Target, a YchJ-like middle NTF2-like domain-containing protein from Chloroflexota: MKLCPCHSGEPYQTCCQPYHNGQPPPTPEALMRSRYAAYALGKVGYVLKTEHPDSPRLKTDVAAFRKDLKWFCEHTEFVGLHILKQATTSLEQATVTFHAVLIQDGRDASFTERSLFEKVNGRWLYVKPVTGRAWGA

Starting antibody Fv: VH: EVKLEESGAELVRPGASVTLSCAASGYSFTRYYIHWVKQPPVGGLEWIGTLFPGSGDTAYNQNFKGRATLTADKSSSTAYMELRSLTSEDSAVYYCTRAPLNPMSPSGYNYIDYWGQGTSVTVSS VL: DIQMTQSPSSLSASLGGKVTITCQSSQDVYKQLGWYQHKPGKGPRLLIHYASFLQPDIPSRFSGSGSGRDYSFSISNLEPEDTATYYCLQYFNYPYTFGAGTKLELK

In silico complex, binder last:
């Protein structure tokens, strides 16, 4: 059994694979982990499908964005993922702060982001990085 | 081996425009963000904005919005910054810089890993 | 915008000594903070990213630490070539913002 690339410690088949196969992730964390695993597996279609439809990258030039995603997946090692903080402000809006441990072309490319997630028609989607203000704990 | 070669010094009149260039070599030009940074004669460094040559996406410091335009030519691996409506406050050294691609963060937040040598712009009457 | 408060503005130190420079951000930058060395007539040089990760070609006498809003940078065993201005940069969010700089002189 291959461990899930999201670094949950679970097998892929019981962690992110159901979400990659079409089941909606039940929580913002599950969505975030499934997107990380999709990056690690080169599943760019899943990354695009789970991004909020109002995203400028989807509205202006999705073909260019897909090319950037493909290149990124091919040149990056997805070494680790740490969930640092989660906060919900409603049943349909949440933030997840995570640290991604990445190596890109032999160099450290790790970063931390506080990400906004919204539930739209029953499905959690990634919206954007949160700028400036802390969300409620 | 990574090089960002900036254009030569500029002497310009108030109200004019200037276009600075930054020729990149030794790396994959379309896979790194280009950031532009201002260093006035007195004071610290100020970020002007960024461009991702692979997609053409830009973001600007509000202090430069409407006056700065960032572009790139992929075939020559050259980035450009146009500054318009120049005043004496624009007299500075301008750096082009790069940062690694990170599509997991749509804003491209990453450290600047290489800087050009700087281009001096002097605005005088 | 995230404000970066860097201190001190200048330092004078002896060869072989140690100096420490600090940056405080107006909000958590989650260690997305770099340290840069700037010598006249050249572009700045990246020393440290992610608060503490030393670049491959930089001597280990340079170090960085910190988290949250409080970050430190140190140079030990000072050498004459360390005379420069040092800046912190937060790259957590746009606009990127720099500390005001610390001018280091040896003697």
């Amino acid at each position: 059994m291959k461990l899930c690339p999201c670094h949950s410690g679970e097998p892929y088949q019981t962690c992110c694979q159901p979400y990659h196969n079409g089941q909606p992730p039940p929580t913002p964390e599950a969505l975030m982990r499934s997107r990380y695993a999709a990056y690690a597996l080169g599943k760019v279609g899943y990354v695009l499908k789970t991004e909020h439809p109002d995203s400028p990258r989807l509205k202006t030039d999705v073909a260019a964005f897909r090319k950037d995603l493909k290149w990124f997946c091919e040149h990056t090692e997805f070494v680790g993922l740490h969930i640092l903080k989660q906060a919900t402000t409603s049943l349909e809006q949440a933030t997840v702060t995570f640290h991604a441990v990445l190596i890109q072309d032999g160099r450290d490319a790790s970063f931390t982001e506080r990400s906004l997630f919204e539930k739209v028609n029953g499905r959690w989607l990634y919206v954007k990085p949160v700028t400036g203000r802390a969300w409620g704990a | 081996e990574v090089k960002l070669e900036e254009s030569g010094a500029e002497l310009v009149r108030p109200g004019a425009s200037v276009t600075l260039s930054c020729a990149a070599s030794g790396y994959s030009f379309t896979r790194y963000y280009i950031h532009w940074v201002k260093q006035p004669p007195v004071g610290g460094l100020e970020w002007i904005g960024t461009l991702f040559p692979g997609s053409g996406d830009t973001a600007y410091n509000q202090n430069f919005k409407g006056r700065a335009t960032l572009t790139a030519d992929k075939s020559s691996s050259t980035a450009y910054m146009e500054l318009r409506s120049l005043t004496s406050e624009d007299s500075a050294v301008y750096y082009c810089t790069r940062a690694p691609l990170n599509p997991m963060s749509p804003s491209g937040y990453n450290y600047i890993d290489y800087w050009g040598q700087g281009t001096s712009v002097t605005v005088s009457s | 915008d995230i404000q970066m408060t860097q201190s001190p503005s200048s330092l004078s130190a002896s060869l072989g000594g140690k100096v420490t420079i600090t940056c405080q951000s107006s909000q958590d930058v989650y260690k997305q903070l770099g340290w840069y060395q700037h010598k006249p007539g050249k572009g700045p040089r990246l020393l440290i990213h992610y608060a503490s990760f030393l670049q491959p070609d930089i001597p280990s006498r340079f170090s960085g630490s910190g988290s949250g809003r409080d970050y430190s940078f140190s140079i030990s065993n000072l050498e004459p070539e360390d005379t420069a201005t040092y800046y912190c940069l937060q790259y957590f969010n746009y606009p990127y913002t720099f500390g005001a700089g610390t001018k280091l002189e040896l003697k």

The site spans helices and strands of the target. The antibody's CDR-H3 loop reaches helical Y36, Y39, R57 and F72 and strand residues F111, E113 and Y126, while the light chain lies along H99, D108, T112 and T131. Antibody residues are labelled heavy-chain or light-chain and numbered sequentially along each chain; unlabelled residues are the target's.

Every structure and effect on binding here is computed, not measured. Each variant is built on and compared with the baseline, the best design so far.

## Variant 1: light-chain Q27L

Light-chain Q27, in CDR-L1, has no stable contact with the target. The Q27L variant shows essentially unchanged predicted binding. Leucine finds no partner either, so the added hydrophobic surface probably has nothing to bury against. The baseline stays.

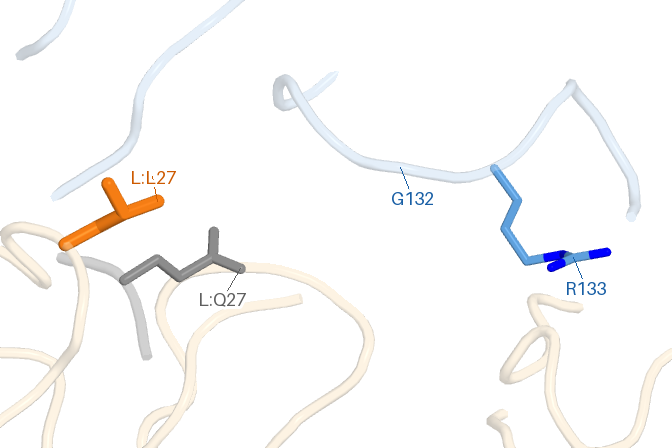
Light-chain Q27L near target G132 and R133, with the old side chain gray, the new one orange and target residues blue. Here and below, any dashes link polar atoms that lie close in one sampled model; a bond that most other predictions lack is treated as absent in the text.

## Variant 2: heavy-chain N102W + light-chain Q32H + N93Q

Heavy-chain N102 and light-chain Q32 both rest against F111, and the glutamine also hydrogen-bonds to the T112 backbone. Light-chain N93 touches T131. Predicted binding after these substitutions is weaker, and they are dropped. The model finds no reliable docking arrangement. Crowding around F111 is plausible, but the three changes cannot be separated.

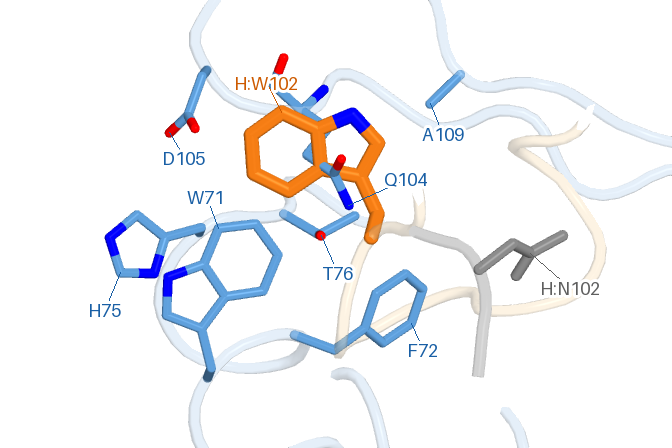
Heavy-chain N102W, laid onto the baseline's pose, with target W71, F72, Q104 and A109.

## Variant 3: heavy-chain Y111H + light-chain Y50F

Heavy-chain Y111 hydrogen-bonds to the D108 backbone, and light-chain Y50 lies against H99 and hydrogen-bonds to it. Per the model, the pair probably lowers affinity, so both tyrosines stay. Again the complex cannot be placed with confidence. Each substitution removes a hydroxyl, and either loss could matter.

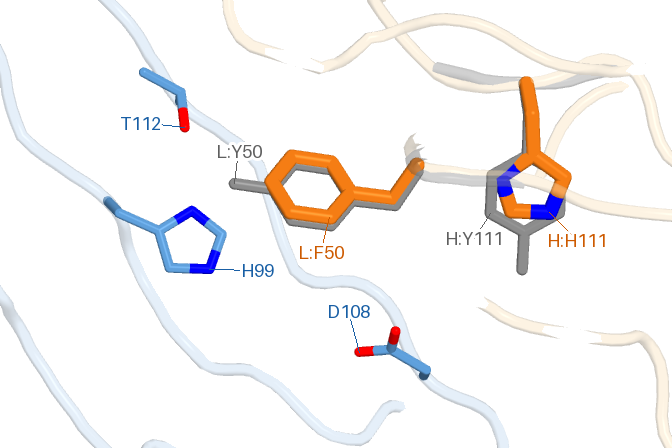
Light-chain Y50F and heavy-chain Y111H, laid onto the baseline's pose, with target H99, D108 and T112.

## Variant 4: heavy-chain P106A

Heavy-chain P106, in CDR-H3, sits against R57, Y126 and P129. P106A is predicted to help binding greatly, and it becomes the baseline.

The alanine touches Y126 and K128 and makes a backbone hydrogen bond to Y126. Nearby, the heavy-chain S105 backbone bonds to R57, and heavy-chain S107 meets P129. Proline has no amide hydrogen and restricts the backbone, so replacing it likely lets the loop settle against this strand.

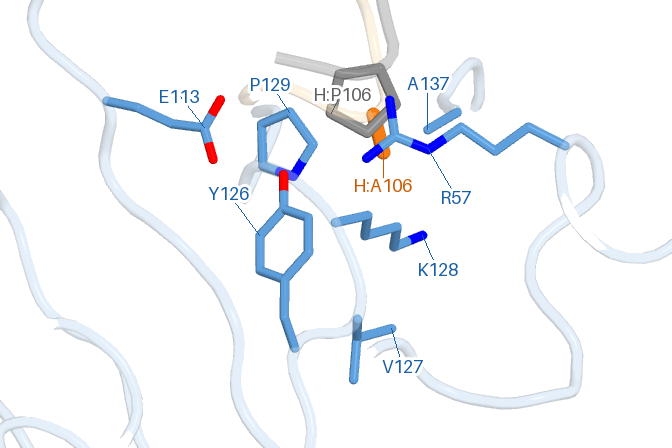
Heavy-chain P106A with target R57, Y126, K128 and P129.

## Variant 5: light-chain N93D

Light-chain N93, in CDR-L3, touches loop residue T131. With N93D, the antibody is predicted to bind about as tightly as the baseline, which is retained. The aspartate holds no lasting contact, suggesting that the original one contributes little in this design.

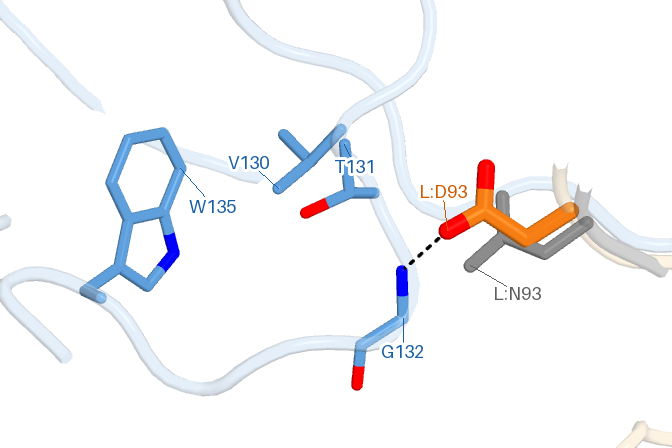
Light-chain N93D with target V130, T131, G132 and W135.

## Variant 6: heavy-chain P103L + light-chain Y94T

Heavy-chain P103 bonds through its backbone to Y39 and R57 and contacts L69 and F72. Light-chain Y94 only grazes R133. Predicted affinity increases, and both substitutions are carried forward.

The leucine keeps those contacts and extends to F65 and D68, while the threonine remains peripheral. Heavy-chain L101 trades D68 for W71 and Q104, heavy-chain M104 reaches F78, and heavy-chain Y109 leaves P129. Better filling of the largely hydrophobic helical surface is a likely reason, though this pair alone cannot establish it.

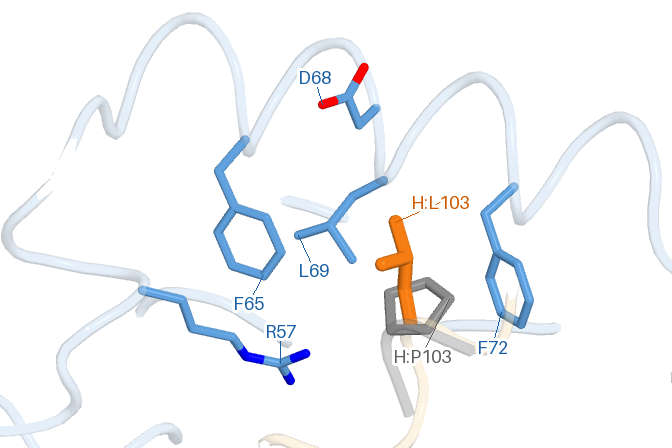
Heavy-chain P103L with target R57, F65, D68, L69 and F72.

## Variant 7: heavy-chain N102F

Heavy-chain N102 lies against F111. The N102F variant shows greatly reduced predicted binding and is discarded. No dependable model of the complex emerges. An aromatic neighbor does not guarantee room for another ring, and the compact asparagine may also help shape the loop.

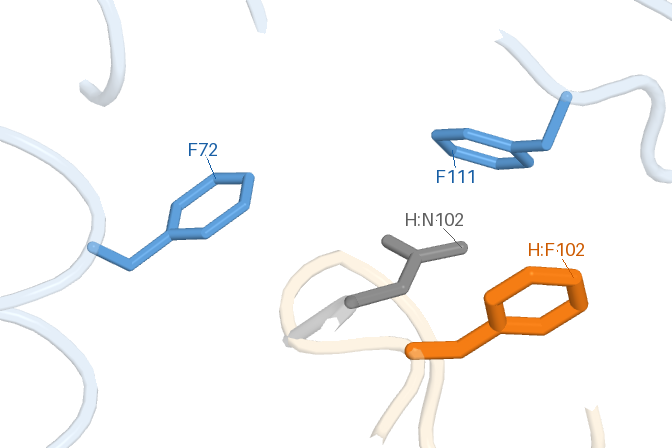
Heavy-chain N102F with target F72 and F111.

## Variant 8: heavy-chain G56H + L101S + N102I

Heavy-chain G56, in CDR-H2, has no regular partner. Heavy-chain L101 contacts W71 and F72 and bonds through its backbone to Q104, and heavy-chain N102 touches F111. Predicted binding after these substitutions is much weaker, so none is kept.

The antibody shifts on the target. The histidine engages nothing, the serine keeps only the backbone bond, and the isoleucine still meets F111. Heavy-chain M104 loses F78, and light-chain H49 loses its bond to the D108 backbone. A branched residue at heavy-chain 102 may distort the loop, but no single cause is isolated.

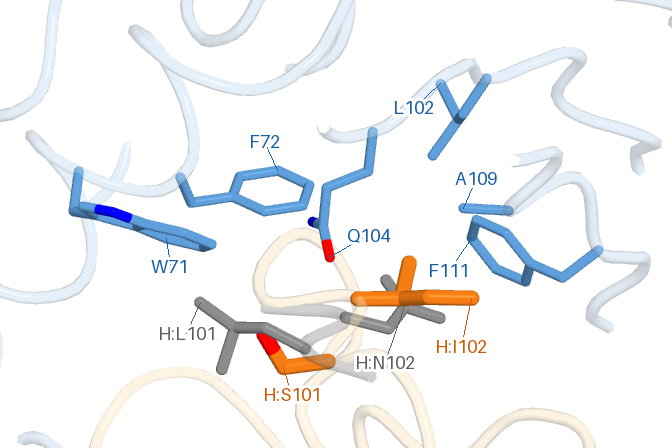
Heavy-chain N102I and L101S with target W71, F72, Q104 and F111.

## Variant 9: heavy-chain F52Y + light-chain N93D

Heavy-chain F52, in CDR-H2, rests on D68, and light-chain N93 now hydrogen-bonds to T131. Per the model, the pair probably boosts affinity, and it joins the baseline.

The tyrosine adds a hydrogen bond to D68 and touches W135, as do heavy-chain Y33 and T50. The aspartate holds T131 and adds a bond to the G132 backbone. A hydroxyl suits the D68 carboxylate, and light-chain N93D was neutral earlier, which points toward the tyrosine. The baseline has changed since then, however, so either may contribute.

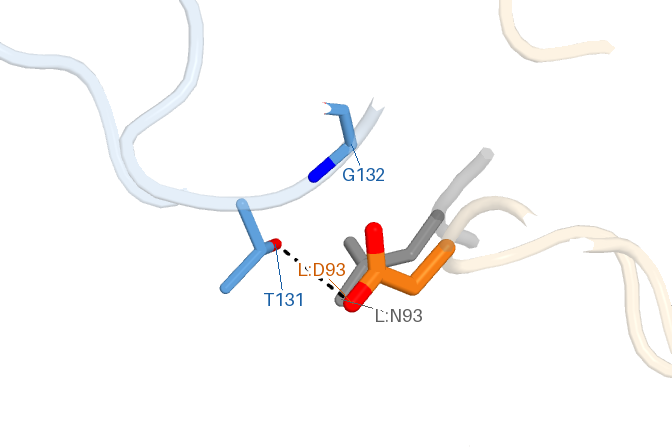
Light-chain N93D with target T131 and G132.

## Variant 10: heavy-chain L103P

Heavy-chain L103 covers F65, D68, L69 and F72, with backbone bonds to Y39 and R57. Restoring proline seems to hurt predicted binding, so leucine stays.

The backbone bonds survive, but of the other contacts only F72 remains, and a few new ones elsewhere evidently do not compensate. This single reversal supports a real role for the leucine in variant 6, probably through nonpolar packing.

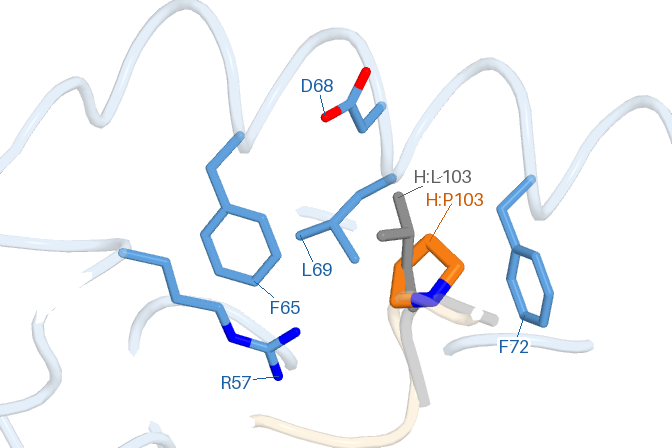
Heavy-chain L103P with target R57, F65, D68, L69 and F72.

## Variant 11: heavy-chain P100R

Heavy-chain P100, early in CDR-H3, only brushes Q104. With P100R, the antibody is predicted to bind more tightly, and it becomes the baseline.

The arginine hydrogen-bonds to both the side chain and backbone of Q104 and lies along R107. Heavy-chain N110 and Y111 gain bonds to the backbones of A109 and D108, although the W135 contacts disappear. A long hydrogen-bond donor appears to suit this polar stretch, even beside another arginine.

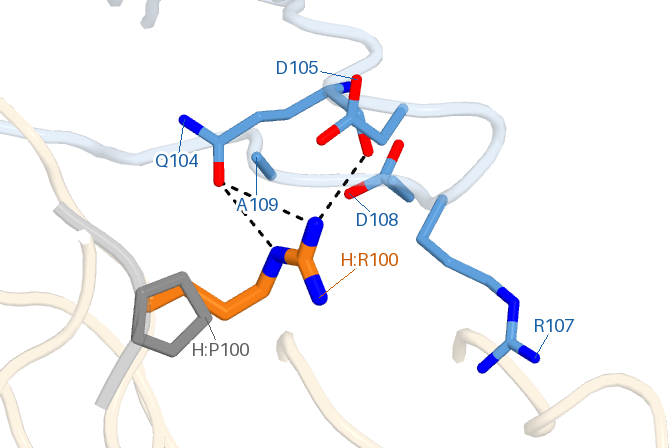
Heavy-chain P100R with target Q104, D105, R107, D108 and A109.

## Variant 12: heavy-chain N102M + M104F

Heavy-chain N102 touches F111, and heavy-chain M104 nestles among Y36, Y39, F72, F78, L102 and F111. Predicted affinity falls sharply, and the baseline is unchanged.

The new methionine spreads over F72, L102, A109 and F111, while the phenylalanine gains F98 but loses F78 and L102. Extra contacts need not mean a better fit. A rigid ring may suit the pocket less well than a flexible chain, or heavy-chain 102 may again resist a larger hydrophobic residue.

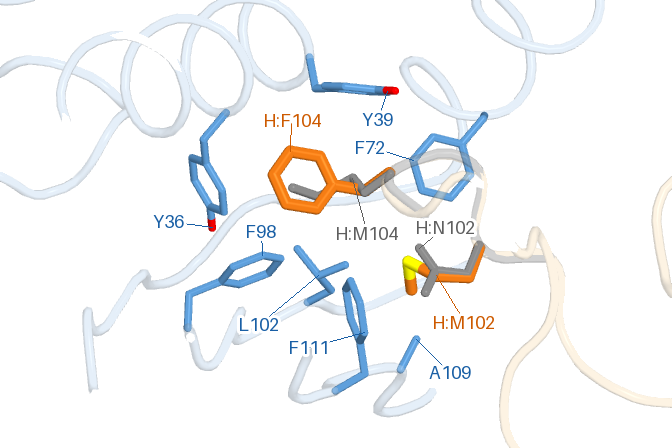
Heavy-chain M104F and N102M with target Y36, Y39, F72, F98, L102 and F111.

## Variant 13: heavy-chain L103V

Heavy-chain L103 spans F65, D68, L69 and F72. The L103V variant shows about the same predicted binding, and leucine is retained. Valine misses F65 but keeps the rest, including the backbone bonds. Since proline also loses D68 and L69, those two seem more important than F65.

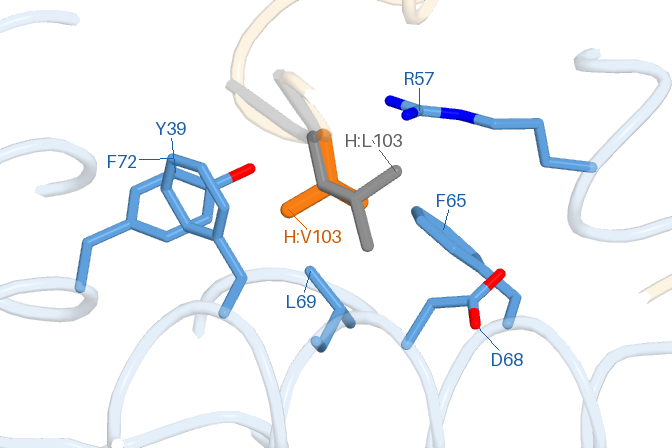
Heavy-chain L103V with target Y39, R57, F65, D68, L69 and F72.

## Variant 14: heavy-chain D57T

Heavy-chain D57, in CDR-H2, has no persistent target contact in this baseline. Predicted binding after D57T is weaker, so aspartate stays. Threonine makes no stable contact either, and the contacts do not explain the loss.

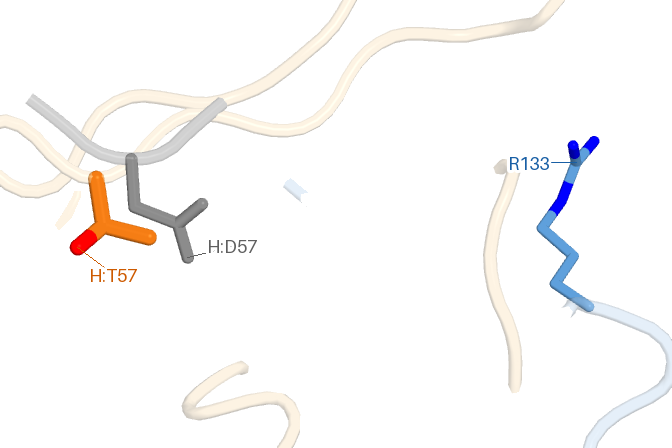
Heavy-chain D57T with target R133.

## Variant 15: heavy-chain N102W

Heavy-chain N102 still sits against F111. Per the model, N102W probably lowers affinity severely, and it is not adopted. As with phenylalanine, no trustworthy docking is found. Tryptophan alone is therefore enough to do harm, consistent with limited room at this position.

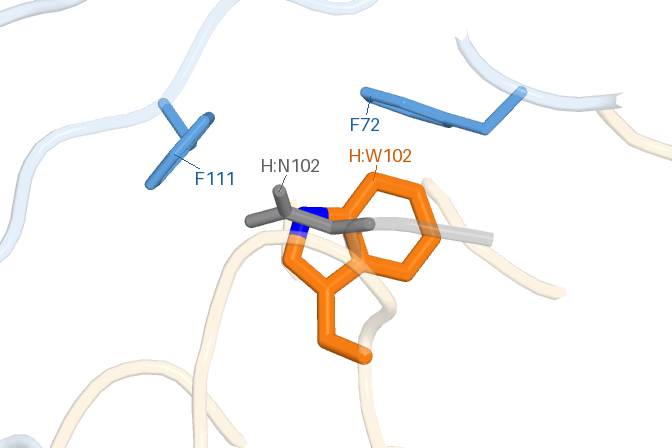
Heavy-chain N102W with target F72 and F111.

## Variant 16: heavy-chain L101P + light-chain Y30I + Q55E

Heavy-chain L101 contacts W71 and F72 and bonds through its backbone to Q104. Light-chain Y30 touches T97 and T112, and light-chain Q55 skims R107. Together the substitutions seem to help predicted binding, and all are kept.

The proline leaves the aromatic residues and lies against Q104, preserving the backbone bond, while heavy-chain Y32 takes up W71. The isoleucine keeps only T112, and the glutamate remains marginal to R107. Light-chain Y50 and F92 gain contacts with T112 and T131, respectively. Proline may steady the loop and glutamate may complement the nearby charge, but their shares are unknown.

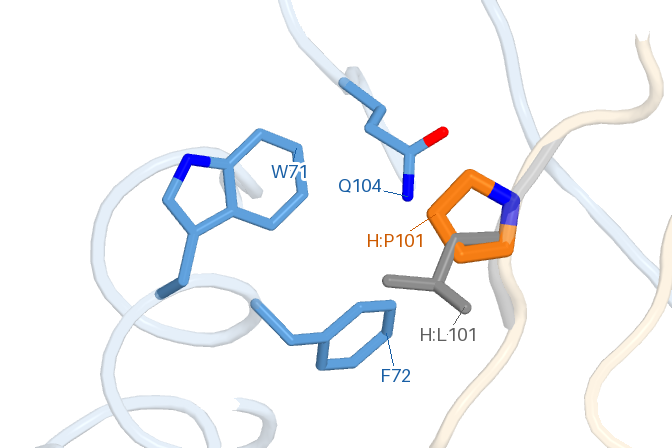
Heavy-chain L101P with target W71, F72 and Q104.

## The resulting design

Variant 16 is the best overall, with a confidently modelled interface and far better predicted binding than the start. It carries heavy-chain F52Y + P100R + L101P + P103L + P106A and light-chain Y30I + Q55E + N93D + Y94T.

Its sequence: VH: EVKLEESGAELVRPGASVTLSCAASGYSFTRYYIHWVKQPPVGGLEWIGTLYPGSGDTAYNQNFKGRATLTADKSSSTAYMELRSLTSEDSAVYYCTRARPNLMSASGYNYIDYWGQGTSVTVSS VL: DIQMTQSPSSLSASLGGKVTITCQSSQDVIKQLGWYQHKPGKGPRLLIHYASFLEPDIPSRFSGSGSGRDYSFSISNLEPEDTATYYCLQYFDTPYTFGAGTKLELK

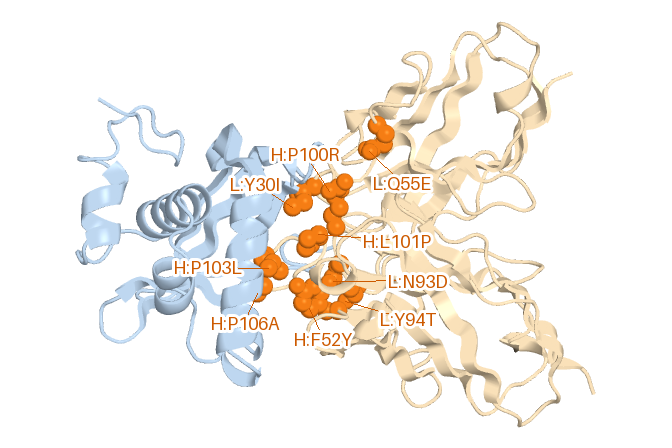
The final complex, with the target pale blue, the antibody pale orange and side chains that differ from the start as orange spheres.

## What the target wants

The predictions favor an interface centered on CDR-H3. The best-supported choices are arginine at heavy-chain 100 to bond with Q104, leucine or valine at heavy-chain 103 against D68, L69 and F72, and alanine at heavy-chain 106, whose backbone bonds to Y126. Compact asparagine is preferred at heavy-chain 102, beside F111. Methionine at heavy-chain 104 fills the aromatic pocket, though it is never varied alone.

Around this core, the favored design uses tyrosines as hydrogen-bonding partners: heavy-chain Y52 for D68, heavy-chain Y111 for the D108 backbone and light-chain Y50 for H99 and T112. Their individual contributions are less certain.

The predictions argue against aromatic rings at heavy-chain 102, and more tentatively against other large hydrophobic residues there. They also disfavor proline at heavy-chain 103 or 106, threonine at heavy-chain 57, and replacing heavy-chain Y111 and light-chain Y50 together with histidine and phenylalanine. Proline itself must be judged position by position, since the best design has one at heavy-chain 101.